Client: My target is an antibiotic biosynthesis monooxygenase from Flavobacteriaceae: MHAIIYKFNVIEDHENDFEIAWEKLTKAFMTYSGGLGSRLHKDSEGNYIAYAQWPDRETWKKAGSKLPENTKKWVKAMKDSSDGTEILHQMDVMNDLLIIK

The starting nanobody is: EVQLVESGGGVVQPGGSLRLSCAASGFTFRSYYMHWVRQAPGKGPEWVSSISQTPGIKLYADSVKGRFTISRDNSKNTLYLQMNSLRPEDTALYYCARTRFLFPGPPYYDFDFDYSSQGTLVTVSS

Folding the sequences together gives this model.
């Protein structure tokens, strides 16, 4: 299982638009691209950090090619509400002891 | 001023190799995702490859996978594309581009790049 840590540079006063776009895109990746879910976090400095989980790296690499055309509006909304992404980590899940609610 | 300048294009026989370079200036190169795009005569643009800011993530179009290798040298502000086992259908104008975003796979690459270079011609003939 492959996991990625993202940092999002959200534009001041666009936080709500970003959060909506992030949610819609994450659901689309789960529905169409094999995504296993994600958590969006806000750290003590106000940075937006997401943990995203995928079956493997190849599934992640092809994720965008699986999205239907009607999801492009949420890609645009994310681009309009943020000033880029950083991929902080790419990880293999070694041991999973999380409690799923 | 932002500049991206390619070099390394030319004419090569099928099965040959070329290495393209894209020299960057006027911006913090290591802060950007970098991309190669090609446009064959009379056709629309086709995404070729992308690389993350820290070059741990490399993405390729299915048509070039296993033959092309993207790389970057952040100390030299330079992006590279090593093209091996070239085919006549690889004939195109190749240009580099930058973005602040990396989305995996082709349809979310709608060619809405922050900045794109002029391009260098690669011709695979015979």
């Amino acid at each position: 299982m492959h996991a990625i840590i993202y940092k999002f540079n959200v534009i001041e006063d666009h936080e709500n638009d970003f959060e909506i776009a992030w949610e819609k895109l994450t659901k689309a990746f789960m529905t169409y691209s094999g995504g296993l879910g994600s958590r969006l976090h806000k750290d003590s400095e106000g940075n937006y950090i997401a943990y995203a989980q995928w079956p493997d790296r190849e599934t992640w690499k092809k994720a965008g090619s699986k999205l239907p055309e009607n999801t492009k509006k949420w890609v645009k909304a994310m681009k309009d509400s943020s000033d880029g992404t950083e991929i902080l980590h790419q990880m293999d899940v070694m041991n999973d002891l999380l409690i799923i609610k | 001023e932002v500049q991206l300048v390619e070099s390394g294009g030319g004419v090569v026989q099928p099965g040959g190799s070329l290495r393209l370079s894209c020299a960057a200036s006027g911006f913090t190169f290591r802060s950007y995702y970098m991309h190669w795009v090609r446009q064959a005569p009379g056709k629309g643009p086709e995404w070729v490859s992308s690389i993350s800011q820290t070059p741990g993530i490399k993405l390729y179009a299915d048509s070039v996978k296993g033959r092309f290798t993207i790389s970057r040298d952040n100390s030299k502000n330079t992006l590279y594309l090593q093209m091996n086992s070239l085919r006549p259908e690889d004939t195109a104008l190749y240009y580099c581009a930058r973005t602040r975003f990396l989305f995996p796979g082709p349809p979310y690459y709608d060619f809405d790049f922050d900045y794109s270079s002029q391009g260098t011609l690669v011709t695979v003939s015979s």

Where do they meet?

Consultant: The binder's Tyr33, Gln53, Arg100 and Phe101 line a target strand around Thr85, while its Leu59 and Phe103 rest against helices bearing target Trp60 and Met78, respectively. Numbering is sequential along each chain, without an antibody scheme. All structures and outcomes here are computed, not measured.

Client: What does R100A do?

Consultant: It brings a large predicted loss. Arg100, in the binder's CDR3 loop, lies against target Asp83 and hydrogen-bonds to its backbone. Alanine cannot supply that side-chain bond, which may be why no reliable complex emerges.

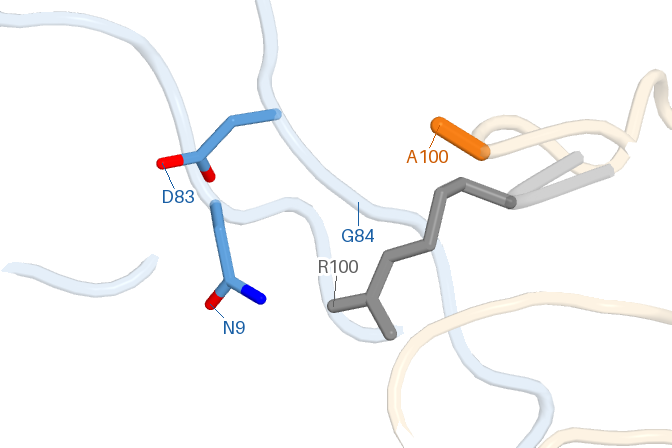
R100A near target Asp83 and Gly84, with the old side chain gray, the new one orange and target residues blue. These views use one predicted model apiece and draw its polar contacts as dashes; the text follows the consensus of the predictions, so the two can differ.

Client: And F101V?

Consultant: That candidate underperforms badly in silico. The binder's phenylalanine covers target Lys79, Ser82, Gly84 and Thr85. Valine is probably too short to span them, and the binder's placement becomes uncertain.

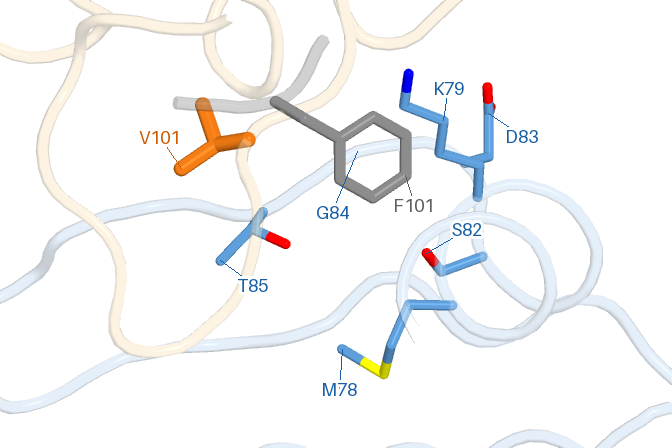
F101V beside target Lys79, Ser82, Gly84 and Thr85.

Client: How about R100K with F103Q?

Consultant: The predicted loss is large, with no dependable binding geometry. Lysine keeps the charge near target Asp83 but lacks arginine's branched hydrogen-bonding group, while polar glutamine replaces a ring touching target Val75, Met78 and Lys79. Either mutation could be responsible.

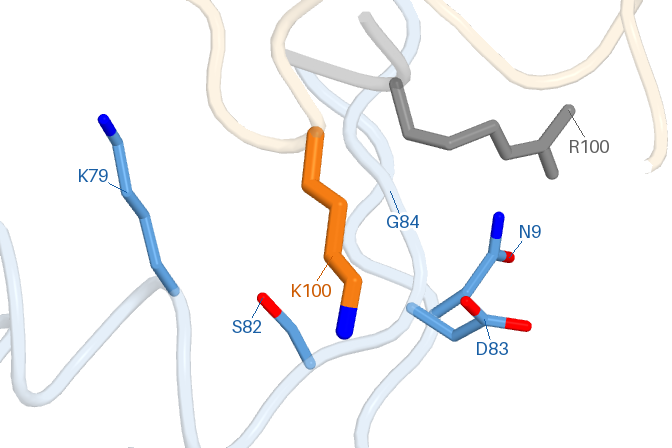
R100K near target Ser82, Asp83 and Gly84.

Client: What happens with P106I?

Consultant: The modelled interface improves, making this the running best. Binder Pro106 has no consistent partner, whereas isoleucine reaches target Gly64, plausibly adding useful packing. Binder Lys58 also gains a backbone hydrogen bond to target Arg57.

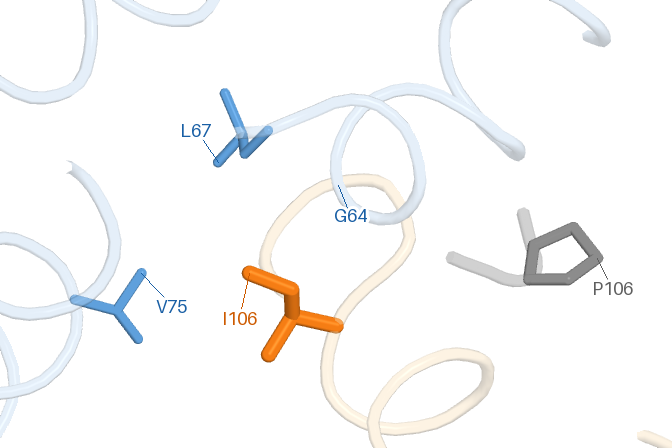
P106I near target Gly64, Leu67 and Val75, with the old binder laid onto the new pose.

Client: And Y33H plus L59Q?

Consultant: The modelled interface deteriorates sharply. Binder Tyr33, in CDR1, hydrogen-bonds to target Thr85 and Ile87, and binder Leu59 leans on target Trp60 and Lys61. Neither replacement holds a contact, perhaps because histidine is shorter and glutamine more polar.

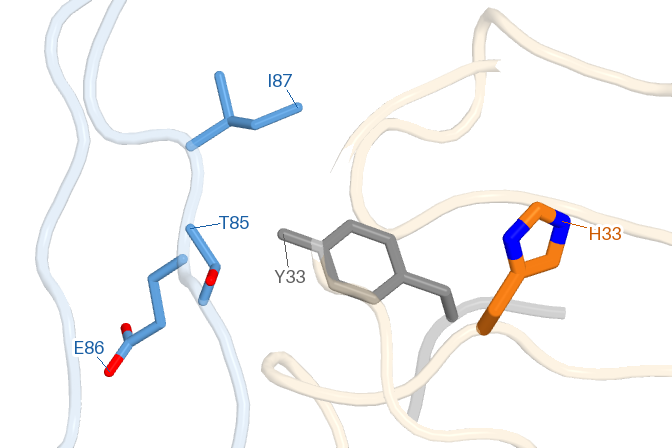
Y33H beside target Thr85, Glu86 and Ile87.

Client: What about I57V, P104A, I106P and F111W together?

Consultant: They give a predicted gain and carry forward, restoring binder Pro106, which now meets target Lys61. Binder Val57 retains the contacts with target Ile87 and Gln90. Binder Ala104 keeps target Phe29 and the backbone bond to Gly64, trading Trp60 and Ala63 for Trp54. Binder Trp111, like the phenylalanine before it, has no stable partner. No single mutation can take the credit.

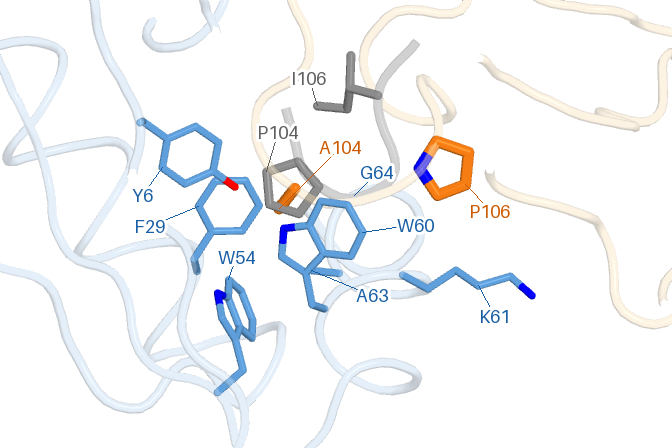
P104A and I106P among target Phe29, Trp54, Trp60, Lys61 and Gly64.

Client: How do Y33I and L102R fare?

Consultant: They underperform severely in silico, leaving the pose unresolved. Isoleucine lacks the hydroxyl that tyrosine offers the target strand, and arginine puts a charge where binder Leu102 meets target Trp60. Both are plausible costs.

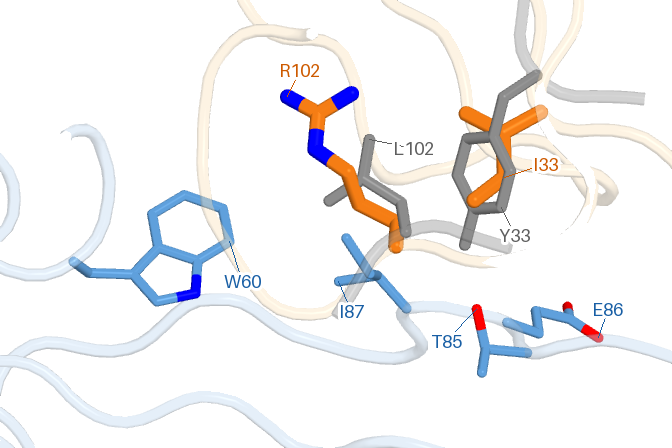
L102R and Y33I near target Trp60, Thr85 and Ile87.

Client: And G56L, A104Y, Y108N and Y109Q?

Consultant: That is a predicted loss. Binder Tyr104 still touches target Phe29 but loses the backbone bond to Gly64. Replacing the binder's tyrosines at 108 and 109 removes their packing against target Ser65, Gly64 and Val75, and binder Leu56 finds no lasting contact. CDR3 probably fits less snugly.

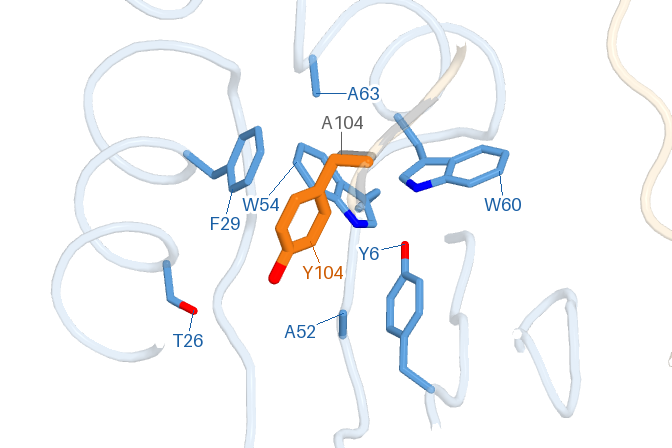
A104Y among target Phe29, Trp54, Trp60 and Ala63.

Client: What comes of G56N with Y108R?

Consultant: This candidate outperforms the running best in silico and replaces it. In CDR2, Gly56 only grazes target Gln90, whereas asparagine hydrogen-bonds to the backbone of target Ile87. Binder Arg108 exchanges tyrosine's packing against target Ser65 for bonds to the backbone of Gly64 and Leu67. Both donors seem suited to exposed target backbone, though binder Trp111 also gains contact with target Leu67 and Pro68.

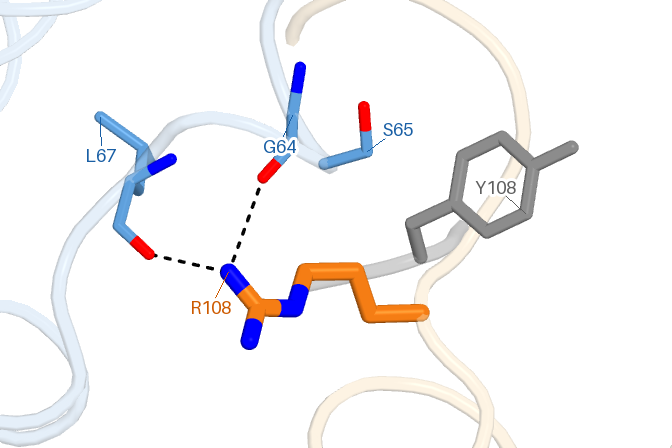
Y108R beside target Gly64, Ser65 and Leu67.

Client: And L102H with R108Q?

Consultant: A large predicted loss follows. Binder His102 preserves leucine's contacts and adds target Ile87, but binder Gln108 loses arginine's backbone partners and merely brushes target Ser65. Binder Tyr33 also gives up some contact with target Thr85. The missing bonds may explain it, though neither mutation is isolated.

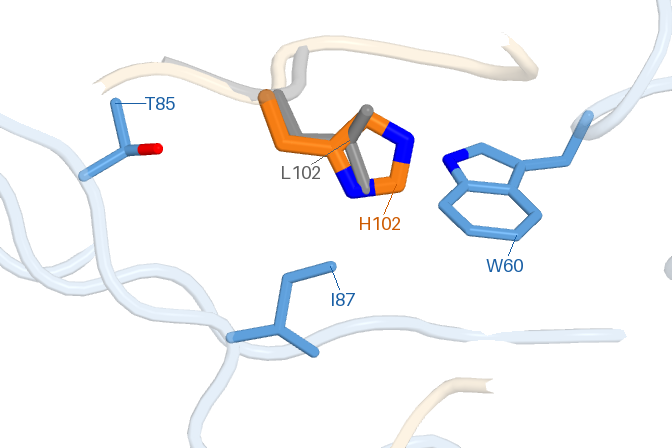
L102H near target Trp60, Thr85 and Ile87.

Client: What about N56A, R100N, F101H and G105E?

Consultant: The modelled interface deteriorates drastically, and no trustworthy pose remains. The mutations remove the side chains that hydrogen-bond to target Ile87 and form a salt bridge with Asp83. They also make the ring at 101 more polar and replace a glycine whose backbone pairs with target Trp60. Their effects cannot be separated.

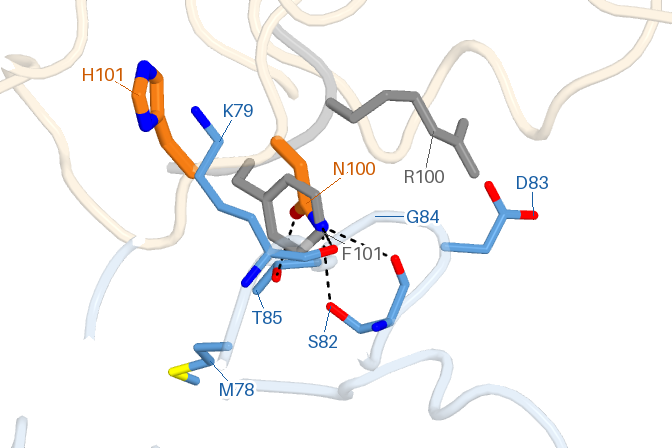
R100N and F101H beside target Lys79, Asp83 and Thr85.

Client: What does W111L do alone?

Consultant: The prediction is essentially unchanged, so tryptophan stays. It spreads across target Leu67, Pro68, Glu69, Thr71, Lys72 and Val75, whereas leucine keeps only Lys72 and the backbone bond to Lys79. That broad coverage seems dispensable, or its loss may be offset by binder Phe103 regaining target Val75 and Lys79.

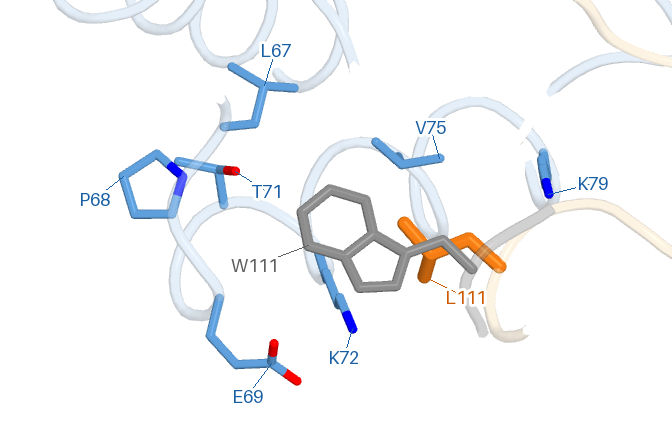
W111L near target Leu67, Pro68, Lys72 and Val75.

Client: How do Y33A and G105D fare?

Consultant: They cause a large predicted loss, without a reliable pose. Alanine removes tyrosine's bonds to target Thr85 and Ile87, and aspartate may crowd the spot where binder Gly105 pairs with the backbone of target Trp60. One or both could account for the result.

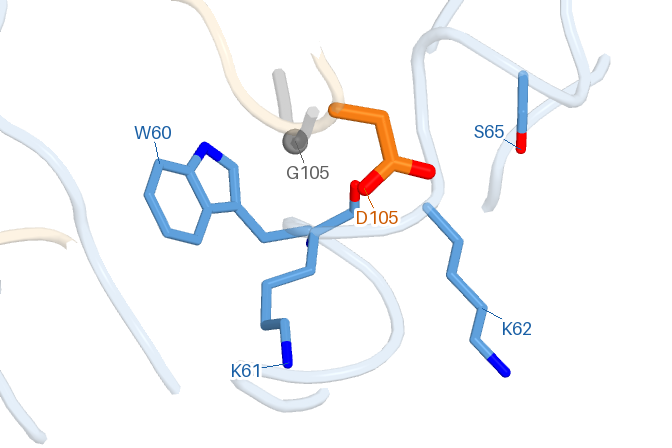
G105D near target Trp60, Lys61, Lys62 and Ser65.

Client: And K58I with L59I?

Consultant: The modelled interface improves, and both join the running best. Binder position 58 keeps its backbone bond to target Arg57 while shedding a positive charge, possibly easing repulsion. Binder Ile59 touches target Lys61 as well as leucine's partner, Trp60. Elsewhere, binder Asp62 gains a salt bridge with target Lys62.

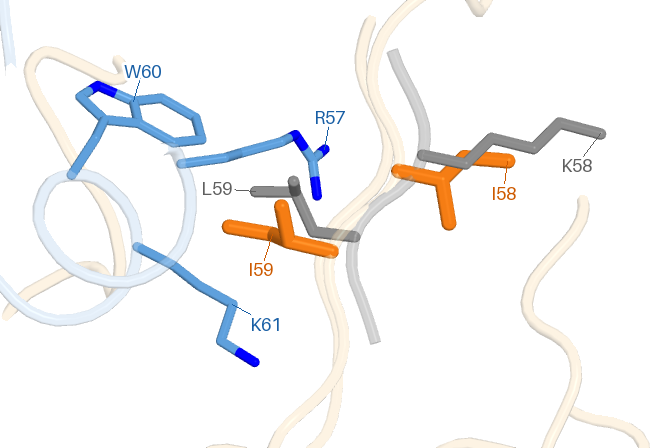
L59I and K58I beside target Arg57, Trp60 and Lys61.

Client: How about Y33R with F103Y?

Consultant: The candidate underperforms heavily in silico and has no convincing pose. Arginine replaces the ring and hydroxyl fitted against target Thr85. In the running best, binder Phe103 nestles among target Phe8, Leu25, Phe29 and Met78, a nonpolar pocket where an added hydroxyl could be costly.

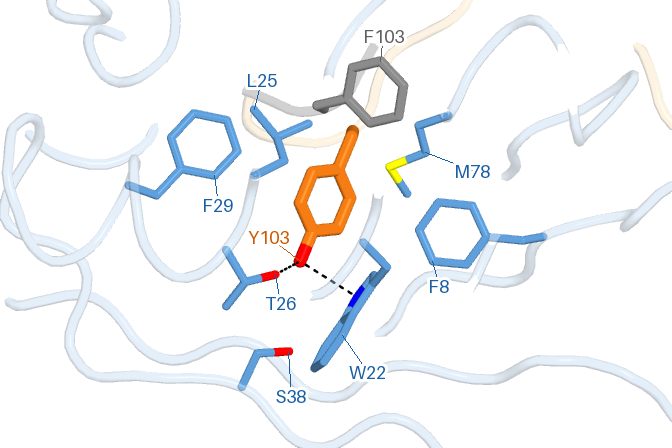
F103Y among target Phe8, Leu25, Phe29 and Met78.

Client: What does A104K do?

Consultant: The predicted loss is large, and the pose uncertain. Binder Ala104 sits against target Phe29 and Trp60, where a long, charged lysine probably fits poorly.

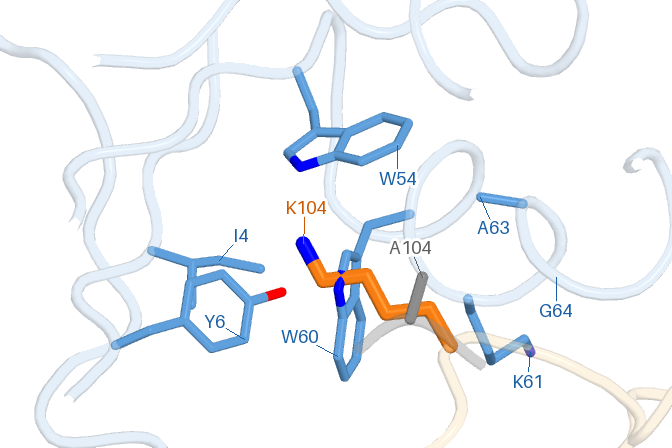
A104K near target Tyr6, Trp54 and Trp60, with the variant laid onto the earlier pose.

Client: And F103A?

Consultant: The modelled interface deteriorates greatly. Of phenylalanine's partners, alanine keeps only target Phe29. The binder shifts, and its Tyr33 loses contacts with target Thr85. The ring apparently anchors CDR3 in the pocket.

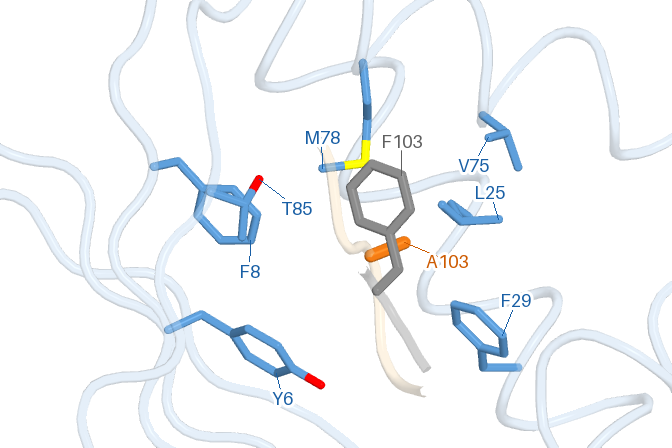
F103A among target Phe8, Leu25, Phe29 and Met78.

Client: Which design is best overall?

Consultant: The one carrying G56N, I57V, K58I, L59I, P104A, Y108R and F111W, a large predicted gain over the start: EVQLVESGGGVVQPGGSLRLSCAASGFTFRSYYMHWVRQAPGKGPEWVSSISQTPNVIIYADSVKGRFTISRDNSKNTLYLQMNSLRPEDTALYYCARTRFLFAGPPRYDWDFDYSSQGTLVTVSS

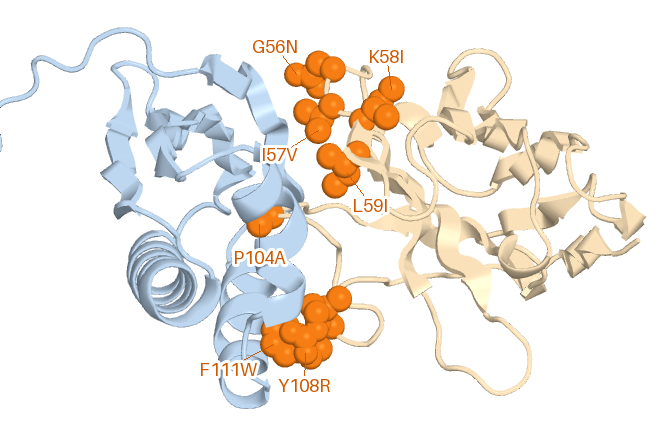
The final complex, with the target pale blue, the binder pale orange and side chains that differ from the start as orange spheres.

Client: What does this target want from a binder?

Consultant: The predictions favor binder Arg100 and Phe101 along the target strand, Phe103 in the nonpolar pocket, and a small residue at 104. Combined mutations also support Tyr33, hydrogen-bond donors at 56 and 108 (asparagine and arginine), and an aliphatic side chain at 59, while 111 tolerates leucine. The predictions argue against shrinking 100, 101 or 103, putting lysine at 104 and, less certainly, replacing Tyr33 or making Gly105 acidic.